Q: The target is a restriction system protein with an Mrr-like N-terminal domain, from Pseudomonadota.

Target sequence: MSVTRSDLTPWILTALNDLGGEAKIVTIAKHIWDKHENDLRSAGDLFYTWQYDMRWAAMKLRQSGKLAASDDTERGRWAIKK

Starting antibody Fv, numbered sequentially along each chain: VH: QVQLQESGPGLVKPSETLSLTCTVSGGSISSSFVFWGWIRQPPGKGLEWIGSIEYKGFTNYNPSLKSRVTISVDTSKNQFSLKMNSMTAADTAVYYCARTKGLTDDDLLGPISPSFGYWGQGTLVTVSS VL: QSALTQPPSVSGAPGQRVAISCTGSSANVFEGTSVHWYQQLPRTAPKLLIYGDVFRRSGVPDRFSGSQSGTSASLVITGLQPEDEADYFCQSYVRSLSRNVFGTGTKVTVL

Computed backbone of the complex, before any changes:
Amino acid sequence: MSVTRSDLTPWILTALNDLGGEAKIVTIAKHIWDKHENDLRSAGDLFYTWQYDMRWAAMKLRQSGKLAASDDTERGRWAIKK
Amino acid sequence: QVQLQESGPGLVKPSETLSLTCTVSGGSISSSFVFWGWIRQPPGKGLEWIGSIEYKGFTNYNPSLKSRVTISVDTSKNQFSLKMNSMTAADTAVYYCARTKGLTDDDLLGPISPSFGYWGQGTLVTVSS
Amino acid sequence: QSALTQPPSVSGAPGQRVAISCTGSSANVFEGTSVHWYQQLPRTAPKLLIYGDVFRRSGVPDRFSGSQSGTSASLVITGLQPEDEADYFCQSYVRSLSRNVFGTGTKVTVL
């Protein structure tokens, strides 16, 4: 299955949902890796950049109203917007 | 703090193979979410990225060098290495090993592309008869 | 040839402002990516100075700043000091080339 950096947006939401709605960025990344390592290793350039692309994906989720603003959470944590 | 140190011969004859090793200390080469790279700099000139590897062996190479370059990792020794075949005088340079910044660094907003946050001292490799 | 071009040199007197450009070879060179800046003092390894276009690495003085707009990125040094005399390189992961690219480098001379 071919994956792109846009697939990170649903993966972040799934990770946050599984982690109780809010988590440290590194914990979200670990969750994504644990579930999607094989997908990421097959994703060409994304394998190289995915942890940086997570931040791009979070920005897109904030712009669409799905992720809490950075001012609404502690540093280094992301949360689903309620 | 992660530290990197290059080792290998400083002199290589034309047409022979360069072999360099980077020893990682103050951290594990199996660290999640980082890439280990080789970058070179001919004397008085700019930086050229040679390639990168992650701890399970996934590599990415500069296409201009790919036919002559192999990067490998040895997690049991906490090392990664560079082999470059068919060396010429144009390959005389300082060779650096480096590591990208990762998620475990102090970067809360982070760049959306990899940056090289940790560098070895560099080792001069001269290609000469 | 590098896809990222910098002026070969810039100079300024102590206390002055200098700017170093990093210009892409195409209109989309920086799409979906960030520019990083490295300082290289004589006979030393490069040191990451600015990452993610604008963020100073811990310990970097606030007289160093970065920006990115369109096909160009810039490193600005205000209040130029003698110790700022060094080579400066930009770098980015260029998605259209699927590789890391360093800029051509700029020597900063303090007069």

A: All structures here, and all judgments of whether a replacement strengthens, weakens or maintains binding, are computed rather than measured.

Q: What happens with heavy-chain L103→Q / light-chain Y93→K?

A: The variant is predicted to bind worse. In the starting antibody, heavy-chain L103 lies against target V26 and Q51, while light-chain Y93 hydrogen-bonds to target D45 and touches T49. The variant cannot be placed reliably on the target, perhaps because flexible polar side chains reproduce that packing poorly.

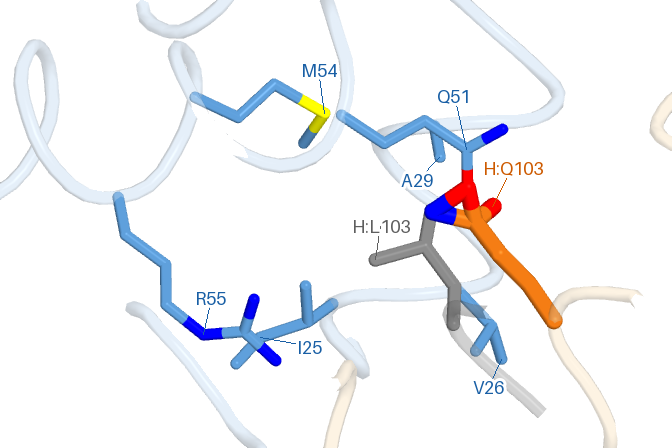
Heavy-chain L103→Q is shown near target V26 and Q51, with the old side chain gray, the new one orange and target residues blue. Only one of the repeated predictions is pictured each time, with dashes for its possible hydrogen bonds; the discussion ignores those that don't recur across predictions.

Q: How about heavy-chain F58→W / I112→Y with light-chain N100→D?

A: Predicted affinity rises sharply, and this becomes the parent sequence. Heavy-chain W58 keeps the phenylalanine's contact with target F47, and its larger ring also reaches Y48. Light-chain D100 hydrogen-bonds to that same tyrosine, which the asparagine only grazes. Heavy-chain residue 112 moves from target W56 to Y52, and heavy-chain F33 loses target A29. A closer grip on target Y48 plausibly helps, though no replacement can be credited alone.

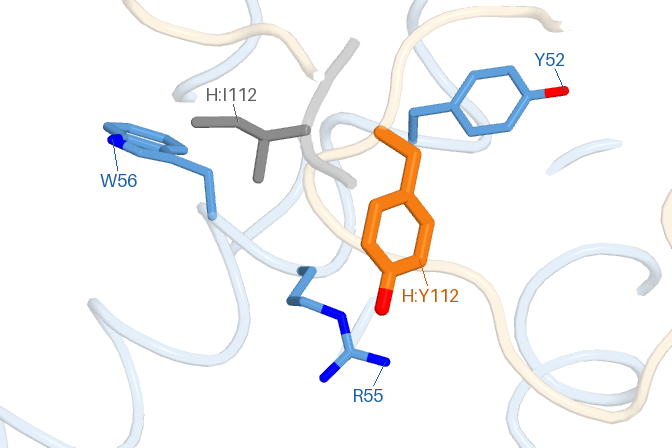
Heavy-chain I112→Y is shown with target Y52, R55 and W56.

Q: What does heavy-chain L109→I / S113→R do?

A: It underperforms the parent sequence in silico. Heavy-chain I109 trades faint contacts with target I25 and R55 for packing against R75, and heavy-chain R113 sits more fully on target Y52 than the serine does. These contacts do not explain the decline.

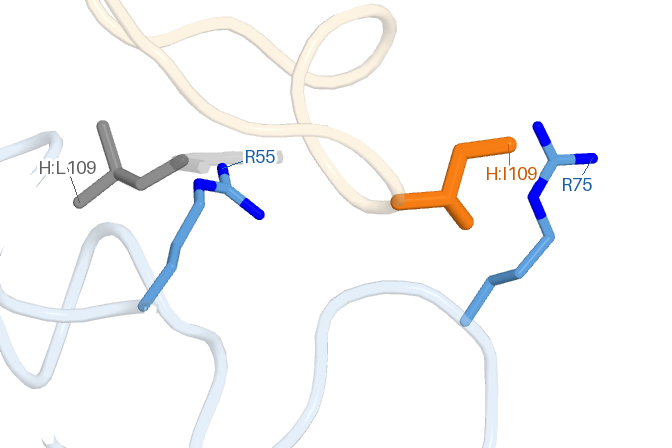
Heavy-chain L109→I appears beside target R55 and R75, with the old binder laid onto the new pose.

Q: And light-chain G32→A / Y93→Q?

A: The modelled interface deteriorates. Light-chain Q93 still meets target Y48 but lacks the tyrosine's hydrogen bond to D45 and contact with T49, while light-chain A32 only brushes the target. The antibody shifts, picking up contacts with target I25, Y52 and D45 as light-chain R95 leaves target T49. Glutamine may be unable to span the surface that tyrosine covers.

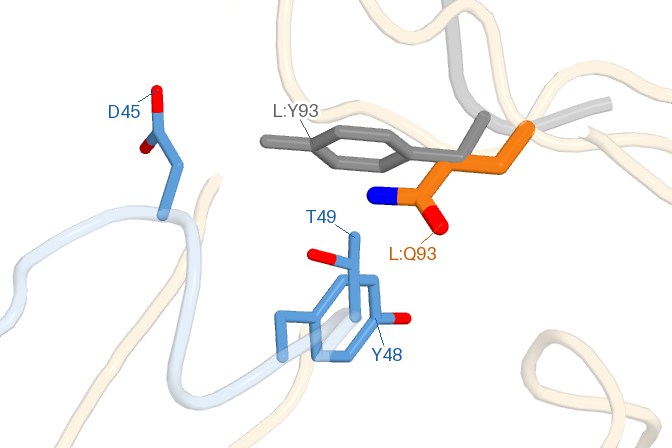
Light-chain Y93→Q is shown with target D45, Y48 and T49.

Q: What comes of heavy-chain F35→R / W58→L / L108→A?

A: This is predicted to be strongly deleterious. In the parent sequence, heavy-chain F35 and W58 both rest on target F47 and Y48, and heavy-chain L108 on target R75. No dependable bound arrangement emerges for the variant. Putting a charge into the aromatic cluster while shrinking its hydrophobic surface is a likely cause.

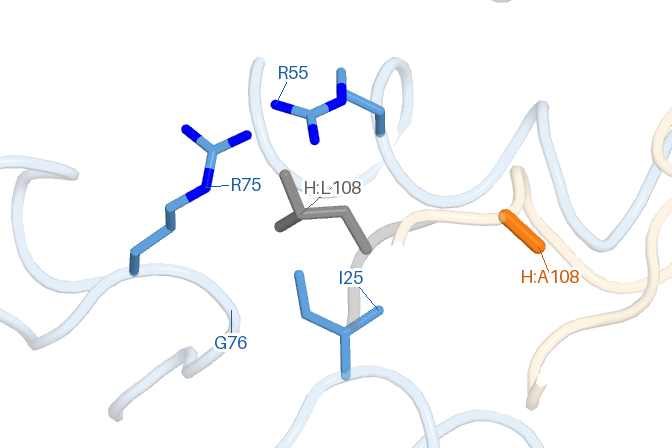
Heavy-chain L108→A is laid onto the earlier pose, near target R75 and G76.

Q: How does heavy-chain F35→L / E54→G fare?

A: Predicted affinity falls. In a shifted pose, heavy-chain L35 contacts target Y48 and Y52 but no longer F47. Glycine gives up the glutamate's salt bridge to target R41 and its packing on F47, and heavy-chain K56 loses its salt bridge to target E37. New packing by heavy-chain F33 and S52 apparently does not make up for this.

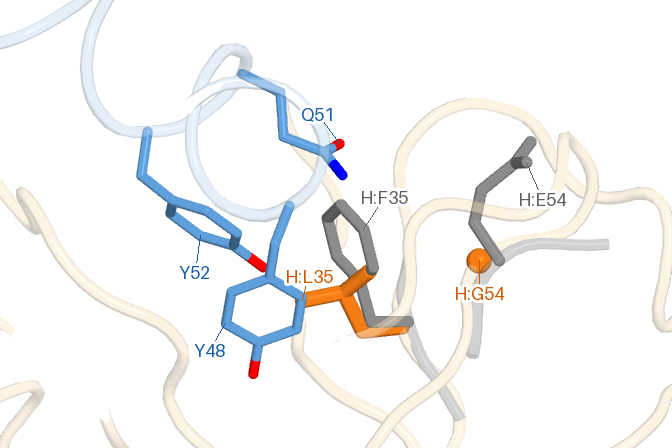
Heavy-chain F35→L / E54→G appears with target Y48, Q51 and Y52, the old binder laid onto the new pose.

Q: What about heavy-chain L108→Y / G110→N with light-chain D100→V?

A: It is predicted to bind much worse. Heavy-chain Y108 keeps the contact with target R75, and heavy-chain N110, like the glycine, only skims the surface. Light-chain V100 stays against target Y48 but has no polar side-chain atom to hydrogen-bond with it. That is the clearest loss, although replacing a loop glycine could also add strain.

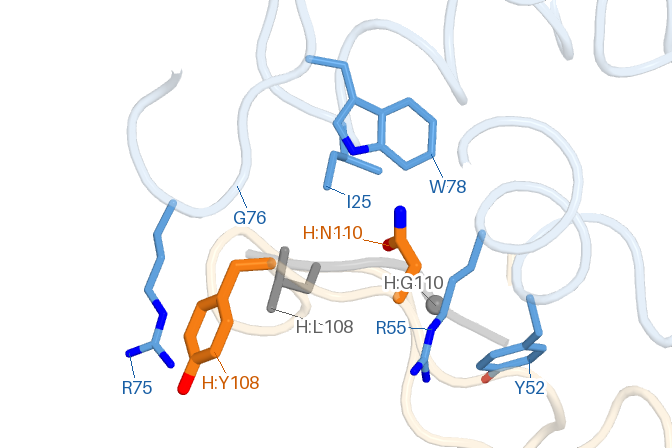
Heavy-chain L108→Y / G110→N is shown among target I25, Y52, R55 and R75.

Q: What is the effect of heavy-chain F35→I / K56→N / P114→G?

A: The modelled interface deteriorates badly, leaving no trustworthy pose. The replacements remove the ring on target F47 and Y48, the lysine paired with target E37, and the proline against target Y48 and Y52. Glycine may also loosen the CDR-H3 loop, but these effects cannot be separated.

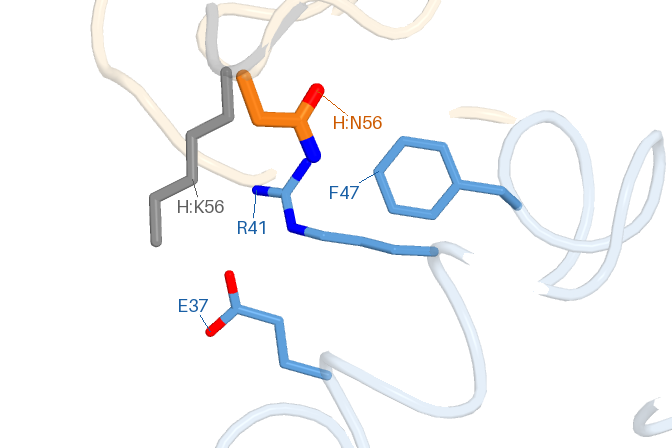
Heavy-chain K56→N is laid onto the earlier pose, beside target E37, R41 and F47.

Q: And heavy-chain F35→P / D107→L with light-chain Y93→S?

A: Predicted affinity falls steeply, and the binding position becomes uncertain. Heavy-chain D107 has no stable target contact in the parent sequence, whereas heavy-chain F35 and light-chain Y93 both press on target Y48. Losing their rings, along with the tyrosine's hydrogen bond to target D45, is the likelier explanation.

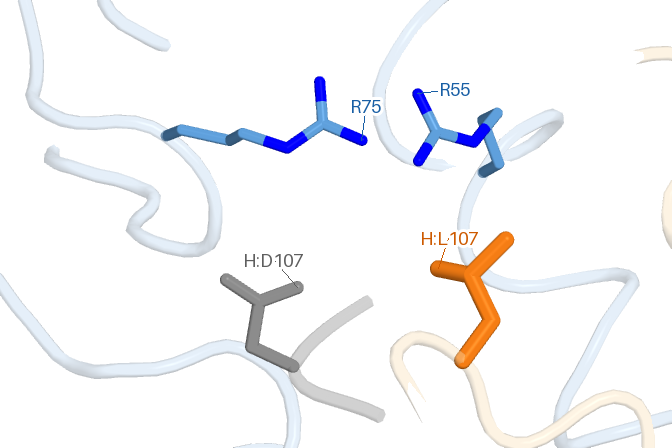
Heavy-chain D107→L is laid onto the earlier pose, with target R55 and R75.

Q: What happens with heavy-chain D106→E and light-chain Y93→G / D100→N?

A: The variant underperforms by a wide margin in silico and has no reliable pose. Heavy-chain D106 has no lasting contact to lose. Glycine at light-chain 93 removes the side chain that meets target D45, Y48 and T49, and neutral asparagine at light-chain 100 probably accepts a hydrogen bond from target Y48 less well than aspartate.

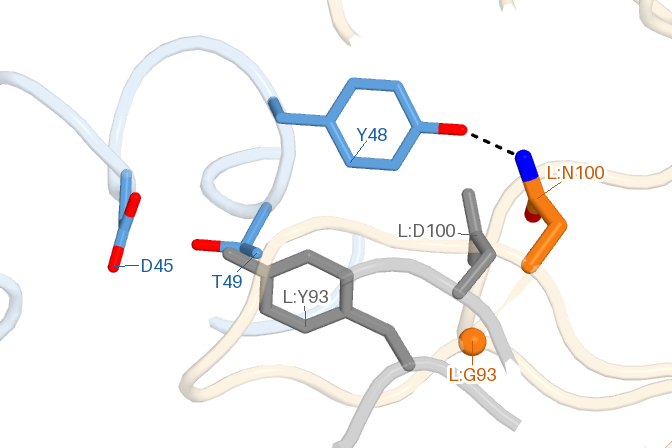
Light-chain Y93→G / D100→N is shown with target D45, Y48 and T49.

Q: How about heavy-chain S52→Y / E54→N?

A: This pair is predicted to be highly deleterious, with no clear way of docking. Heavy-chain S52 sits just within reach of target Y48, so a bulky ring there may crowd it. Asparagine also removes the charge that heavy-chain E54 uses to pair with target R41.

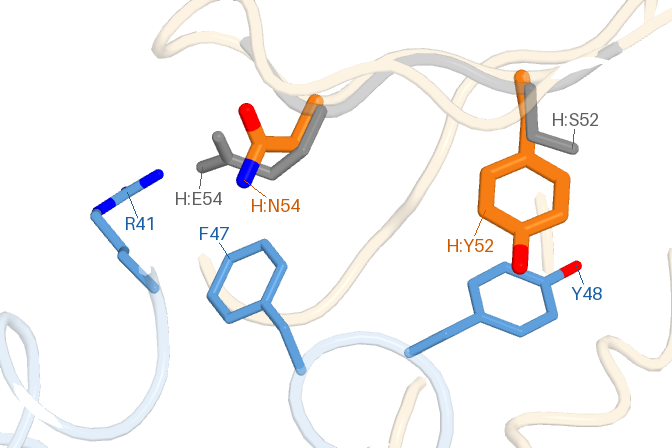
Heavy-chain S52→Y / E54→N is laid onto the earlier pose, near target R41, F47 and Y48.

Q: What does heavy-chain W58→L / D107→G with light-chain Y93→F do?

A: It is predicted to bind far worse, and its contacts cannot be assigned. Leucine offers target F47 and Y48 less surface than tryptophan, while phenylalanine lacks the hydroxyl that tyrosine can offer target D45. Either could matter, as could added loop flexibility at heavy-chain 107, which holds no steady contact in the parent sequence.

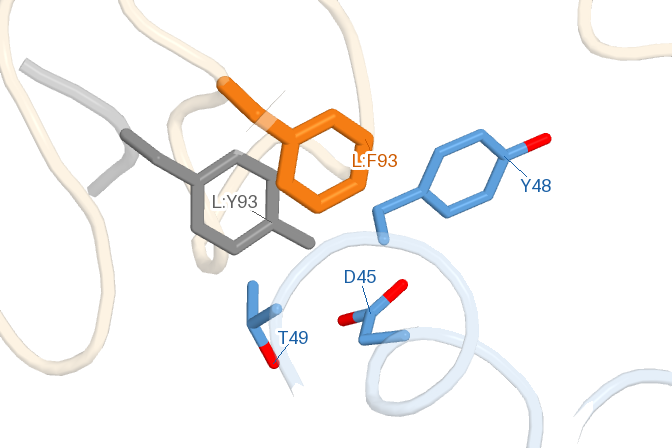
Light-chain Y93→F is shown beside target D45, Y48 and T49.

Q: And heavy-chain P111→E / light-chain G32→D?

A: The modelled interface improves, making this the new parent sequence. Light-chain D32 packs against target R5 and forms a salt bridge with it, where glycine hardly makes contact. Heavy-chain E111 lies more firmly on target Y52 than the proline, although light-chain Y93 loses its hydrogen bond to target D45 in this model. The new charge pair is a plausible source of the gain, but it is not tested alone.

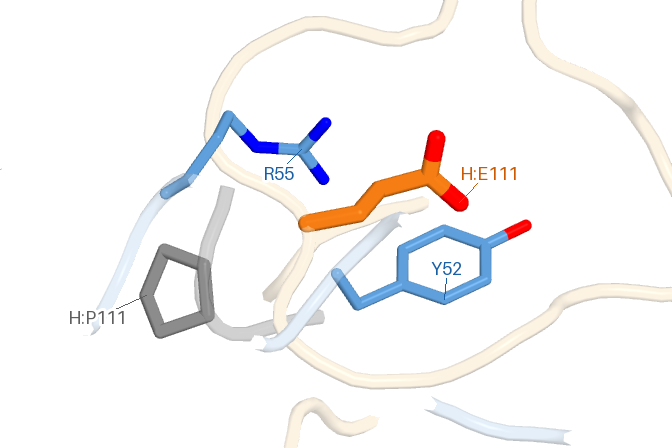
Heavy-chain P111→E appears with target Y52 and R55, the old binder laid onto the new pose.

Q: What comes of heavy-chain F33→M / W58→S with light-chain D100→T?

A: Predicted affinity falls a long way, and no convincing complex forms. In the parent sequence, heavy-chain F33 nestles against target W33, W50 and Q51, while heavy-chain W58 and light-chain D100 hold target Y48. Methionine and serine lack flat aromatic faces, and threonine may be too short to preserve the aspartate's hydrogen bond.

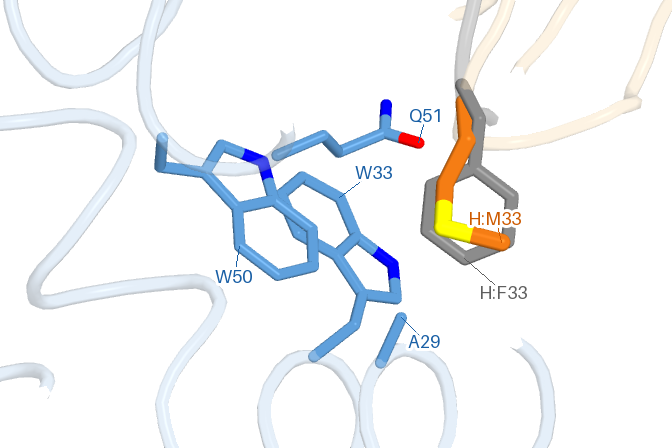
Heavy-chain F33→M is shown among target A29, W33, W50 and Q51.

Q: How does heavy-chain S32→I / E54→D fare?

A: It is predicted to be beneficial, and both replacements join the parent sequence. Heavy-chain I32 packs against target K30 and W33, where serine only grazes W33. The shorter heavy-chain D54 retains the salt bridge to target R41 and the contact with F47. Nearby, heavy-chain S52 gains a hydrogen bond and packing with target Y48, and heavy-chain F33 exchanges target W33 for A29. Added hydrophobic coverage and a snugger fit around target Y48 may both contribute.

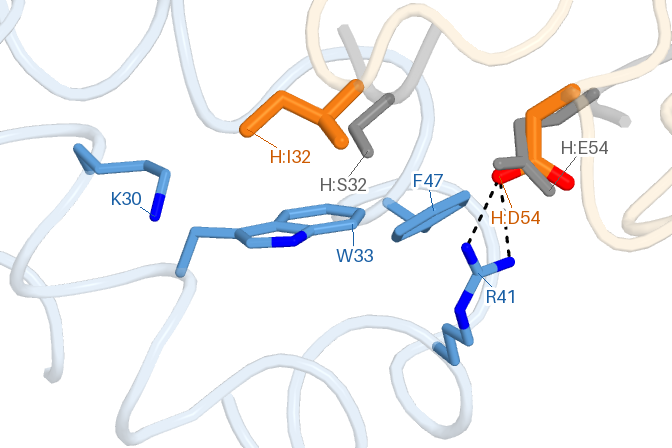
Heavy-chain S32→I / E54→D is shown with target K30, W33, R41 and F47.

Q: What about heavy-chain E111→P / S113→D?

A: This variant greatly underperforms in silico. The restored proline packs against target Y52, which the glutamate now only brushes, but heavy-chain D113 makes no stable contact where serine lightly touches that ring. Heavy-chain K101 loses its backbone hydrogen bond to target Y52, and heavy-chain Y112, which rests on target R55 and W56 in the current parent sequence, loses W56. Despite some new packing elsewhere, this suggests a disturbed CDR-H3 loop.

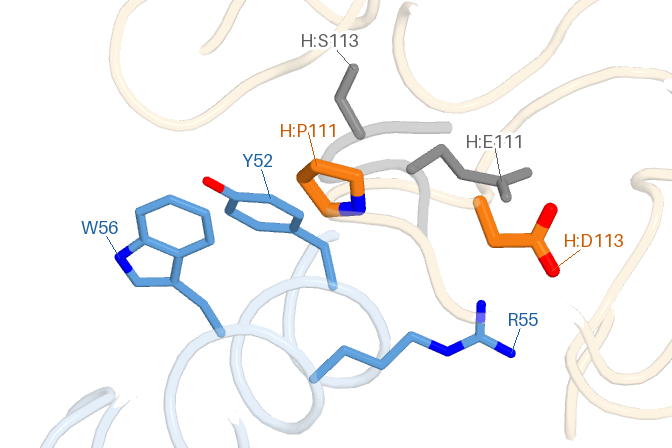
Heavy-chain E111→P / S113→D is shown beside target Y52, R55 and W56.

Q: And heavy-chain E111→P / Y112→I / S113→D?

A: It is predicted to bind worse than the parent sequence. Heavy-chain I112 keeps target R55 but not W56, heavy-chain D113 packs on target Y52, and heavy-chain P111 makes no steady contact. Target Y52 loses its hydrogen bond with heavy-chain K101 and its packing with heavy-chain P114, and light-chain D32 no longer packs on target R5. The loop again seems unsettled, though the contacts do not show why the penalty is smaller with isoleucine included.

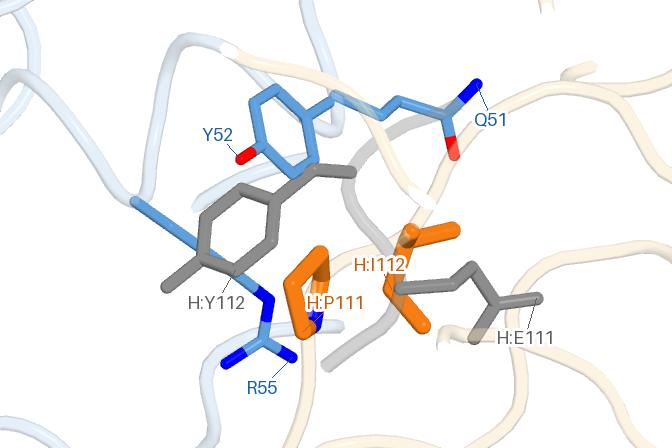
Heavy-chain E111→P / Y112→I appears with target Q51, Y52 and R55, the old binder laid onto the new pose.

Q: Which design comes out best overall?

A: The one carrying heavy-chain S32→I / E54→D / F58→W / P111→E / I112→Y and light-chain G32→D / N100→D. It is predicted to bind far better than the starting antibody, and its interface is modelled with confidence.

Final sequence: VH: QVQLQESGPGLVKPSETLSLTCTVSGGSISSIFVFWGWIRQPPGKGLEWIGSIDYKGWTNYNPSLKSRVTISVDTSKNQFSLKMNSMTAADTAVYYCARTKGLTDDDLLGEYSPSFGYWGQGTLVTVSS VL: QSALTQPPSVSGAPGQRVAISCTGSSANVFEDTSVHWYQQLPRTAPKLLIYGDVFRRSGVPDRFSGSQSGTSASLVITGLQPEDEADYFCQSYVRSLSRDVFGTGTKVTVL

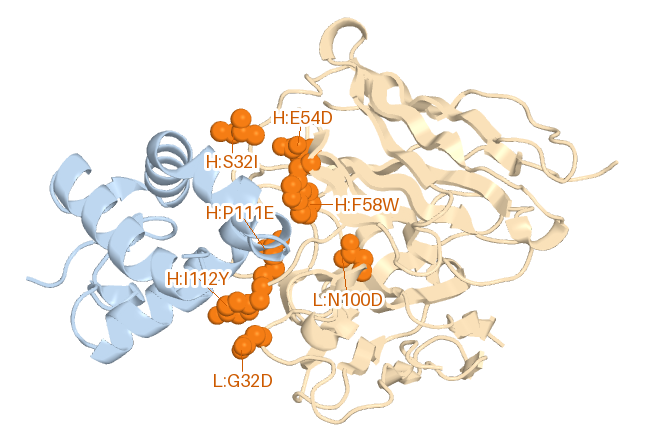
The whole final complex is shown with the target pale blue, the binder pale orange and the side chains that differ from the start as orange spheres.

Q: What does this target want from a binder?

A: The predictions favor aromatic rings around target F47 and Y48, supplied by heavy-chain F35 and W58 and light-chain Y93. Polar partners complete that patch: heavy-chain S52 and light-chain D100 hydrogen-bond to target Y48, and in the final model light-chain Y93 and S98 do so to target D45.

Around it, they favor complementary charges: an acid at heavy-chain 54 for target R41, an acid at light-chain 32 for target R5, and the basic heavy-chain K56 and light-chain R95 for target E37 and D53. Hydrophobic heavy-chain I32, F33 and L103 cover the target helix from V26 to W33, while heavy-chain K101, Y112 and P114 engage target Y52, R55 and W56.

The predictions argue against stripping rings from the aromatic patch, neutralizing heavy-chain 54 or light-chain 100, adding bulk at heavy-chain 52, or placing a charge at heavy-chain 113. Since every variant combines replacements, these preferences for individual positions remain inferences.